An arginine on one of the target's helices marks the middle of this binding site, with hydrophobic side chains beside it and acidic patches on either flank. The target is a DUF3572 domain-containing protein from Aureimonas ureilytica, and the binder is an antibody Fv. Every structure and change in binding described here is computed, not measured.

Target: MRDRKTRSGKDAETIGIEALSFLASDQDLMQRFLDVTGIEADEVRTLVSHQSFFVGVLDFISAHEPTLMTFCGFAALQPDEVSNARRKLDAGW

Starting design: VH: EVQLVQSGAEVKKPGESLRISCKGSGYTFTRYSIEWVRQMPGKGLEWMGDIGSSNSETTYSPSFQGHVTISADKSISTAYLQWSSLKASDTAMYYCARINIQILFQLKYWGQGTLVTVSS VL: DIVMTQTPLSLPVTPGEPASISCKSSQSLLHSRLRKNSLTWYLQKPGQSPQLLIYWVSNRASGVPDRFSGSGSGTDFTLKISRVEAEDVGVYYCQNMDPDTLTFGQGTKLEIK

Modelled complex:
């Protein structure tokens, strides 16, 4: 059950951008993302123009609860704001 | 530690072929493109092109398209820059470089440079 | 293609004095999805390879002294050195990176008077 704690008010696109920044801040985490996805670092330059890339970033972060909680601290988010952002980005809204 | 080590200086004549190399170490070579940058004597930096590691996809600056060939041999973590017929105007310092993904797309790692001198 | 224009091309400075270098792009450097300007500064000291100085307009690379600062947006960007030191001598380059290409400015040679 979610109480009435302060919510960020960030839109889904902003949350996606901050998720990428979060990965970039941690060399080991970024390498694990690239390893798991099979994405090469040079491809990221093109992929950041596509909303589906940010869905992948949020999925990676969300797959491991300690990582998700660390990201939430980094971005001042509640976990459900992350899942909502992922849903909106995936739907193409 | 990420390192890019380039082949040694070259002295060549117009019309000769040349291939110079850039060997990467301290990282998984196939995950990062290698960028090539020219610096003519007393001039600034010029991006020449790059090679992506996943499919050896190359991108060339329009100024260099058709004038050089960029390639790689993944088995020895090495990228190459090659001329089939050198011109005196190819005299320059040539750098290879790689991004640092942690800061997204900026060239943090540079090779030491290969001086190519082409003279009659 | 985006053209990066630096001014001045030569910048003699007395040690301890401030320095300012302008970089202007022919098109906006704002990456709409990342909401960041793709402007980078490099320093090439005499006899050395270029080194990363400032990224994403205003972020100092590791080990870069805080006397270096970057600012700007859109098409107009500035690198400032609050107090020039002898070790700051070299050529400063601005750079844009779009998805397919990299473009450098012409360079600004900073020299001690």
């Amino acid at each position: 059950m979610r109480d009435r704690k302060t919510r960020s008010g960030k839109d889904a696109e902003t949350i996606g951008i901050e998720a990428l920044s979060f990965l970039a801040s941690d060399q080991d985490l970024m390498q694990r993302f690239l390893d798991v996805t099979g994405i090469e670092a040079d491809e990221v330059r093109t992929l950041v123009s596509h909303q589906s890339f940010f869905v992948g970033v949020l999925d990676f972060i969300s797959a491991h609860e300690p990582t998700l909680m660390t990201f939430c601290g980094f971005a001042a988010l509640q976990p459900d704001e992350v899942s909502n952002a992922r849903r909106k980005l995936d739907a193409g809204w | 530690e990420v390192q890019l080590v380039q082949s040694g200086a070259e002295v060549k004549k117009p019309g000769e072929s040349l291939r110079i190399s850039c060997k990467g170490s301290g990282y998984t070579f196939t995950r990062y493109s290698i960028e090539w940058v020219r610096q003519m004597p007393g001039k600034g930096l010029e991006w020449m092109g790059d090679i992506g590691s996943s499919n050896s996809e190359t991108t060339y600056s329009p100024s260099f398209q058709g004038h050089v060939t960029i390639s790689a041999d993944k088995s020895i973590s090495t990228a190459y820059l090659q001329w089939s017929s050198l011109k005196a105007s190819d005299t320059a310092m040539y750098y290879c470089a790689r991004i640092n993904i942690q800061i997204l797309f900026q060239l943090k790692y540079w090779g030491q440079g290969t001086l190519v001198t082409v003279s009659s | 293609d985006i053209v990066m224009t630096q001014t001045p091309l030569s910048l003699p400075v007395t040690p301890g004095e401030p320095a300012s270098i302008s970089c202007k792009s022919s098109q906006s450097l704002l990456h709409s999805r990342l909401r960041k300007n793709s402007l980078t500064w490099y320093l090439q000291k005499p006899g050395q390879s270029p080194q990363l100085l400032i990224y994403w307009v205003s972020n100092r690379a590791s080990g870069v002294p805080d006397r270096f600062s970057g600012s700007g947006s859109g098409t107009d960007f500035t690198l400032k050195i609050s107090r020039v030191e002898a070790e700051d001598v070299g050529v400063y380059y601005c750079q844009n990176m779009d998805p397919d290409t990299l473009t450098f400015g012409q360079g600004t040679k900073l020299e001690i008077k």

Numbering runs sequentially along each chain. Antibody residues carry VH or VL, and unlabelled residues belong to the target.

At the start, that arginine, Arg45, forms a salt bridge with VH Asp50. In CDR-H3, VH Ile101, VH Leu104 and VH Phe105 cover the neighbouring hydrophobic surface. On the flanks, VH Arg31 pairs with Asp35, and VL Arg35 with Asp11 and Glu13. This is the first working design.

VH Q102N with VH L104I lowers predicted affinity. In the working design, VH Gln102 rests against Gln27, and VH Leu104 against Leu20 and Ala24. A shorter amide or a shifted branch point could loosen this fit, but the variant has no reliable pose to inspect.

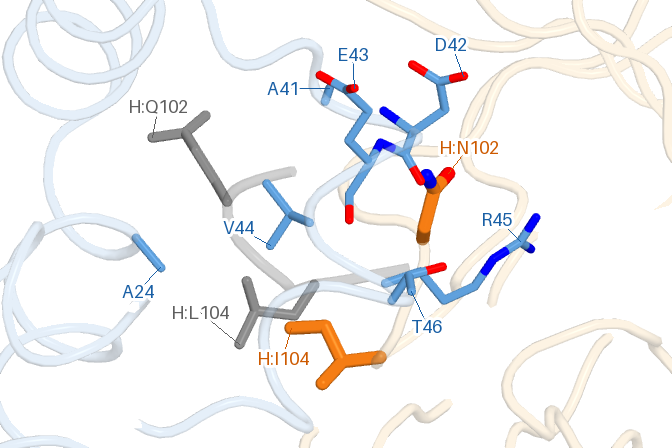
VH Q102N and VH L104I are overlaid on the earlier pose, with old side chains gray, new ones orange and target residues, including Ala24 and Val44, blue. Throughout, dashed lines are the polar contacts of just the one model drawn; the text counts only contacts that most of the models share.

Predicted affinity is also lower with VH S33A and VH F105L. VH Ser33 lies against Asp42, while the VH Phe105 ring spans Val44, Arg45 and Val48. Leucine remains hydrophobic but may cover that patch less fully, though its placement is uncertain.

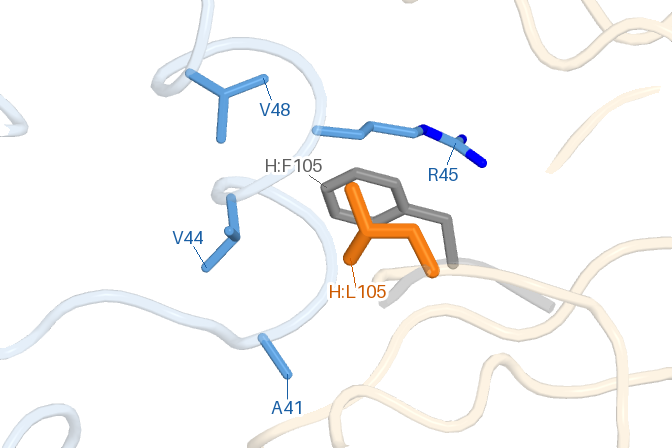
VH F105L is shown with Ala41, Val44, Arg45 and Val48.

Pairing VH D50Y with VH F105V gives lower predicted affinity. Tyrosine removes the charge that pairs with Arg45, and valine offers much less surface than the ring beside it. Either loss could matter, and no dependable complex emerges.

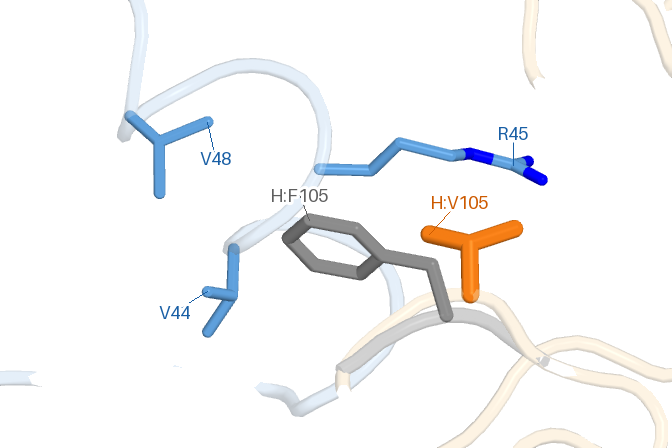
VH F105V is overlaid on the earlier pose beside Val44, Arg45 and Val48.

With VH G52A, VH S53D and VL M97G, predicted affinity drops. VH Ser53 hydrogen-bonds to Glu40, which might repel an aspartate, and glycine removes the VL Met97 side chain that lies along Arg45. The new contacts cannot be assigned with confidence.

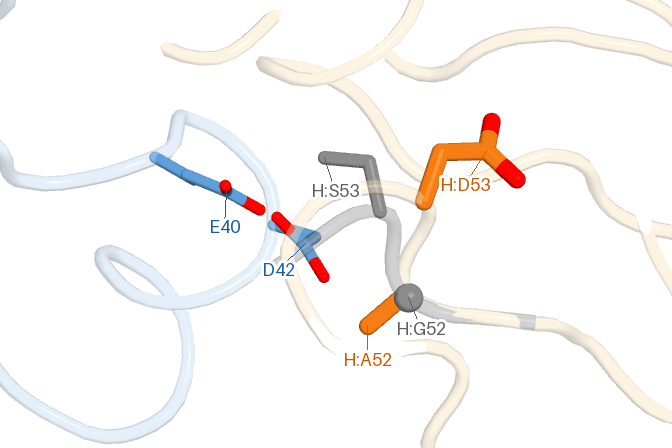
VH S53D and VH G52A are superimposed on the earlier pose near Glu40 and Asp42.

A design carrying VH Y32M, VH S54K and VH F105N has lower predicted affinity. It gives up side chains that hydrogen-bond to Gln31 and Glu40, and puts a polar amide where a ring meets two valines. These are plausible costs, but the binding mode is unresolved.

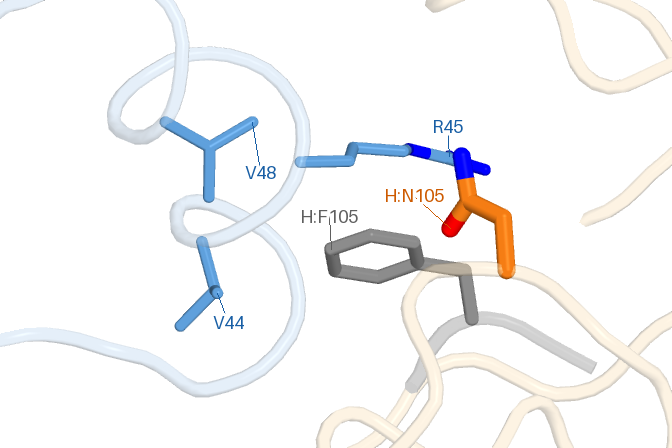
VH F105N appears with Val44, Arg45 and Val48.

Together, VH D50E, VL L34A and VL D98L lower predicted affinity. Glutamate keeps the charge facing Arg45 but changes its reach, alanine trims the leucine touching Val48, and the third substitution removes an acid at the edge of Arg45. No trustworthy pose shows which matters.

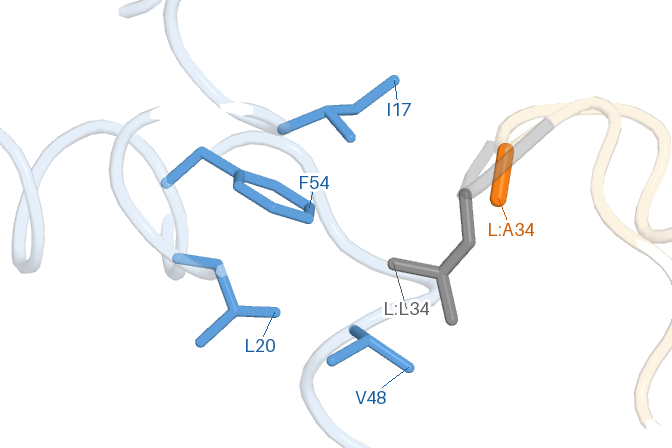
VL L34A is laid over the earlier pose among Ile17, Leu20, Val48 and Phe54.

VH G52A with VH S53L makes predicted affinity much higher. In CDR-H2, VH Ala52 now touches Asp42, where glycine had no steady contact. The serine's hydrogen bond to Glu40 gives way to a backbone hydrogen bond between VH Leu53 and Asp42, and VH Ser54 also switches its hydrogen bonding to Asp42. VH Arg31 gains bonds to the backbone of the target's Leu34 and Ile39, while VH Tyr32 loses its bond to Gln31 and VH Ser33 its packing against Asp42.

The loops appear to settle differently around the acidic patch. VH G52A was also in an earlier, less favored design, so its presence is no guarantee, and credit here goes to the pair. Both enter the working design.

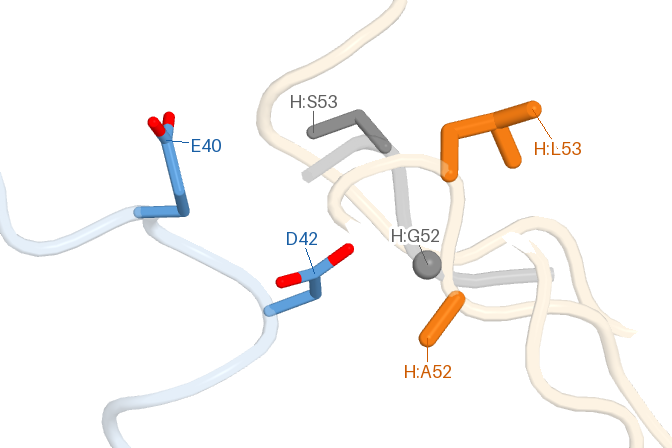
VH S53L and VH G52A are shown beside Glu40 and Asp42.

Adding VH Y32D, VH F105Y and VL R35I lowers predicted affinity sharply. The ring against Ala41 is removed, and a hydroxyl is added at the hydrophobic patch. Isoleucine also cannot reproduce the salt bridges of VL Arg35 or its hydrogen bond to Thr14. The variant cannot be placed reliably.

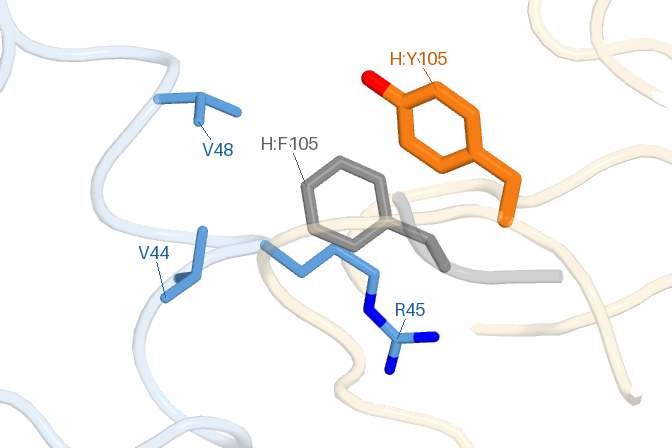
VH F105Y is overlaid on the earlier pose with Val44, Arg45 and Val48.

Predicted affinity is much lower for VH S54P with VH F105V. VH Ser54 makes both backbone and side-chain hydrogen bonds with Asp42, and proline has neither a backbone NH nor a hydroxyl to offer. Valine again shrinks the cover over Val44 and Val48. With the pose uncertain, both explanations are inferences.

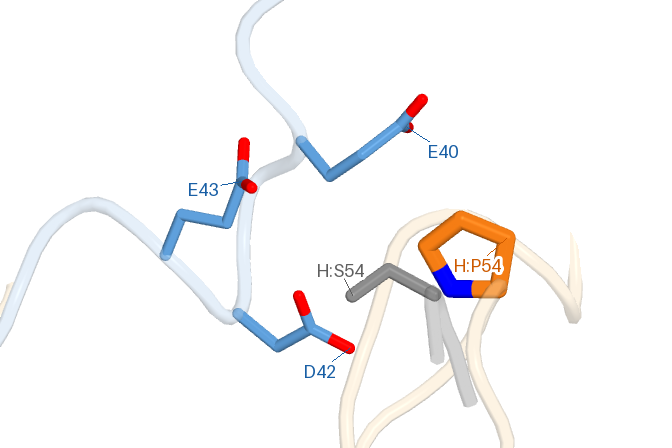
VH S54P is superimposed on the earlier pose near Glu40, Asp42 and Glu43.

VH Y32H and VL L34E bring a large fall in predicted affinity. The original residues touch nonpolar partners: Ala41 for VH Tyr32, and Val48 and Phe54 for VL Leu34. Burying a carboxylate against the latter two would probably be costly, although no clear pose confirms it.

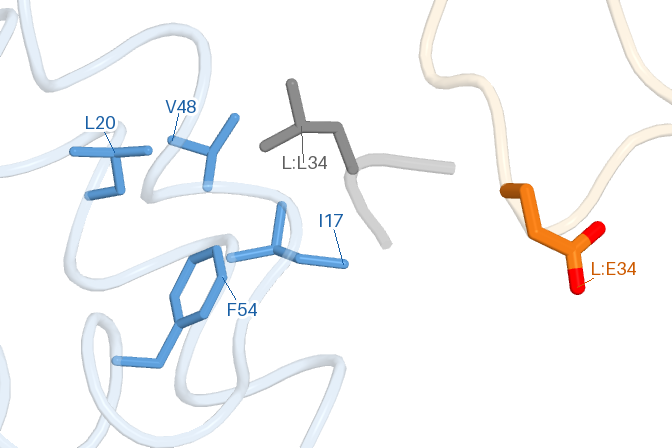
VL L34E is laid over the earlier pose beside Ile17, Leu20, Val48 and Phe54.

Combining VH Q102T, VH F105L and VL R35G leaves predicted affinity far lower. The design replaces a glutamine now bonded to the Gln27 backbone, the central ring, and the arginine serving Asp11 and Glu13. Disturbing all these regions may be why it finds no convincing placement.

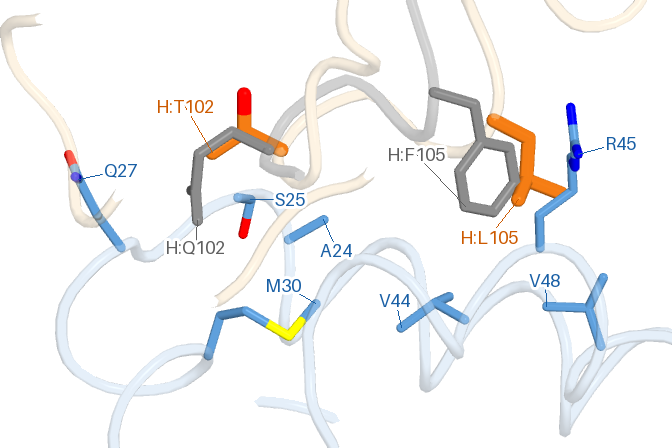
VH F105L and VH Q102T appear with target residues including Gln27, Val44, Arg45 and Val48.

In CDR-L3, VL P99Y with VL D100P lowers predicted affinity. Tyrosine lies against Arg45, but the backbone hydrogen bond made by VL Pro99 disappears, as does the faint contact from VL Asp100. VL Met97 also loses its packing on Arg45, and VL His31 on Val48. Moving the proline may reshape a loop that suited the arginine.

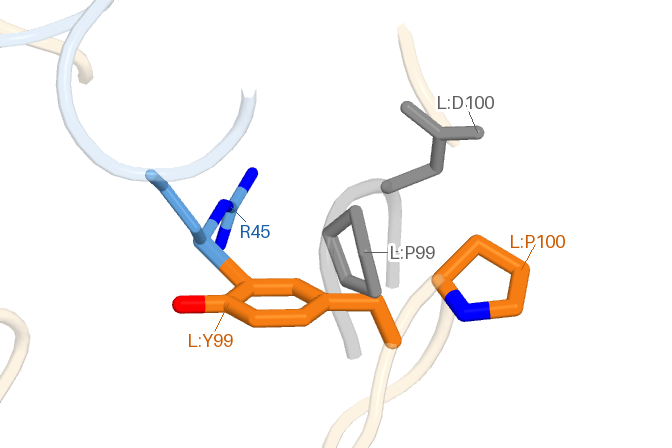
VL P99Y and VL D100P are shown with Arg45.

For VH S54R with VH I101E, predicted affinity is far lower. Arginine complements the charge of Glu40 and Asp42, but may be too bulky for the serine's place. Glutamate brings charge to where isoleucine meets Met30 and Val44. The resulting geometry is uncertain.

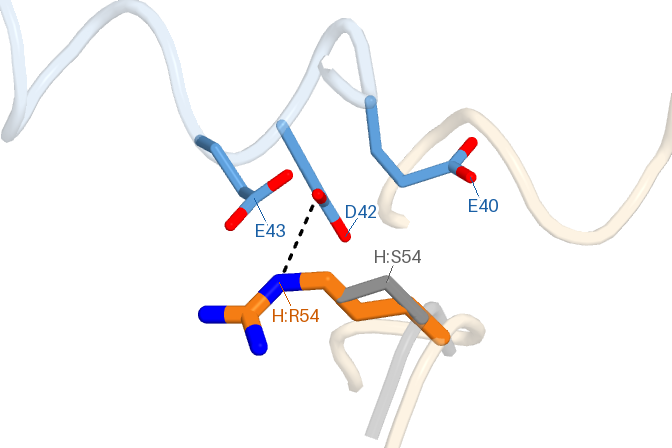
VH S54R appears beside Glu40, Asp42 and Glu43.

VH S33T and VH L53K yield much lower predicted affinity. Threonine only grazes Asp42, as serine does, and lysine keeps the backbone bond to it without forming a salt bridge. VH Ala52 loses its packing on Asp42, and VH Arg31 on the target's Leu34, though VH Glu35 gains a salt bridge to Arg45. These mixed changes do not readily explain so large a drop.

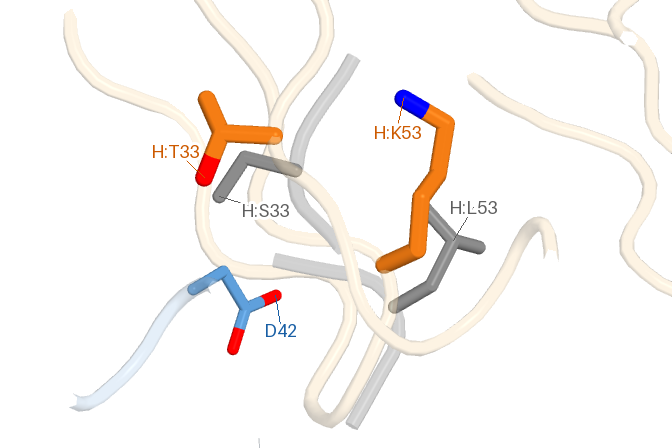
VH L53K and VH S33T are shown with Asp42.

With VH Q102N and VL L102I, predicted affinity is higher. The shorter amide still rests against Gln27, but its hydrogen bond moves from the backbone of Gln27 to that of Ala24. VL Ile102, like the leucine before it, only brushes Arg45. The new bond is a plausible cause, though it is not isolated. The earlier decline with VH Q102N may therefore reflect VH L104I or the different CDR-H2. Both substitutions join the working design.

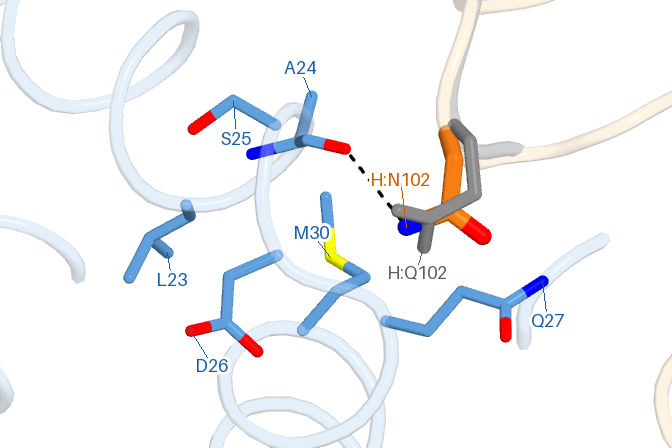
VH Q102N is shown with Leu23 through Gln27 and Met30.

VH A52V, VH S54H and VL L34S send predicted affinity much lower. Larger side chains may crowd Asp42 where alanine and serine fit, while VL Ser34 would offer little to Val48 and Phe54. The modelled complex is too uncertain to check either idea.

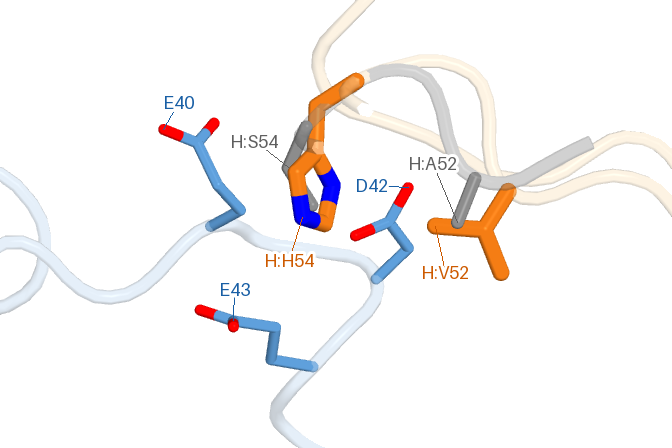
VH S54H and VH A52V appear near Glu40, Asp42 and Glu43.

Predicted affinity falls steeply with VH I101Y and VL D98E. Tyrosine keeps the contact with Val44 but exchanges Met30 for Ala41, while glutamate preserves the backbone bond to Arg45. The ring may suit this spot less well than isoleucine, and a salt bridge gained between VL Arg33 and Glu13 does not compensate.

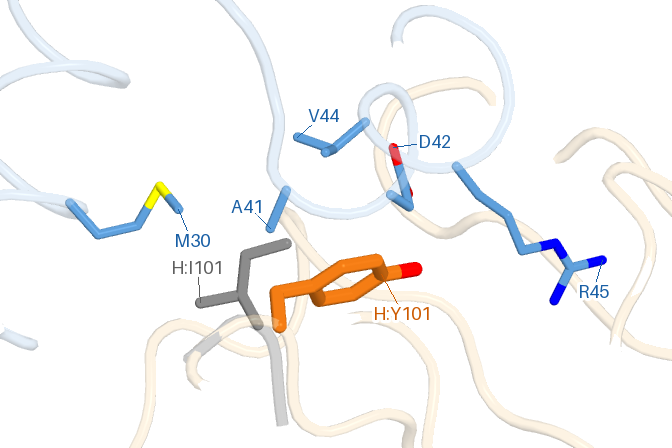
VH I101Y is shown among Met30, Ala41, Asp42, Val44 and Arg45.

VH N55S, VH I103L and VL R33G give higher predicted affinity. Neither VH position makes steady contact before or after. VL Arg33 had touched Ser49, Gln51 and Phe54 and hydrogen-bonded to Gln51, whereas glycine only skims the target. VL His31 loses its packing on Val48, and VL Leu34 on Phe54, while VH Asn102 gains packing on Ala24. The contacts do not explain the improvement, which might come from reduced loop strain. All three substitutions are kept.

This is the best design overall, with much higher predicted affinity than the start. It carries G52A, S53L, N55S, Q102N and I103L in VH, and R33G and L102I in VL.

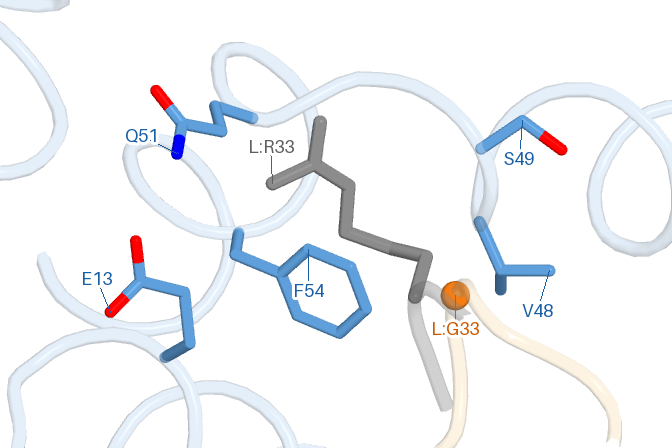
VL R33G appears with Glu13, Val48, Ser49, Gln51 and Phe54.

Final design: VH: EVQLVQSGAEVKKPGESLRISCKGSGYTFTRYSIEWVRQMPGKGLEWMGDIALSSSETTYSPSFQGHVTISADKSISTAYLQWSSLKASDTAMYYCARININLLFQLKYWGQGTLVTVSS VL: DIVMTQTPLSLPVTPGEPASISCKSSQSLLHSGLRKNSLTWYLQKPGQSPQLLIYWVSNRASGVPDRFSGSGSGTDFTLKISRVEAEDVGVYYCQNMDPDTITFGQGTKLEIK

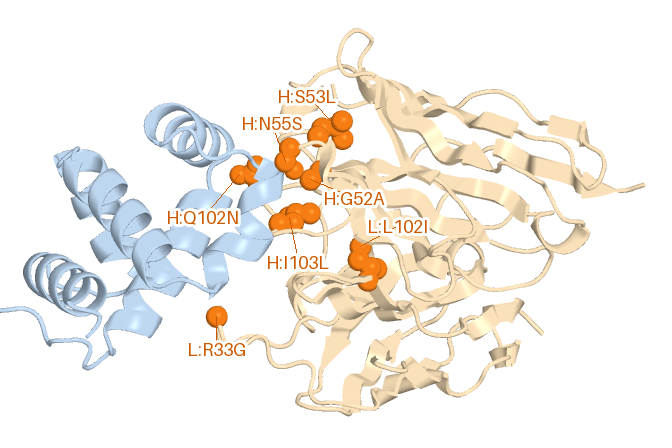
The whole final complex shows the target in pale blue, the antibody in pale orange and the side chains that differ from the start as orange spheres.

Against this target, the predictions favor a hydrophobic CDR-H3: VH Ile101 on Met30 and Val44, VH Leu104 on Leu20 and Ala24, and VH Phe105 across Val44, Arg45 and Val48, supported by VL Leu34. At its edge, the short amide of VH Asn102 reaches the target's backbone. VH Arg31 and VL Arg35 supply positive charge for the acidic flanks, and CDR-L3 holds Arg45 through VL Met97 and backbone hydrogen bonds. Near Asp42, the preferred sequence is alanine, leucine and serine at VH 52 to 54.

The predictions disfavor designs that replace VH Phe105 or VL Arg35, put acids against the hydrophobic surface, or add charge at VH 53 or 54, even when that charge looks complementary. Because the substitutions always come in groups, these preferences are firmer for the combinations than for any single residue.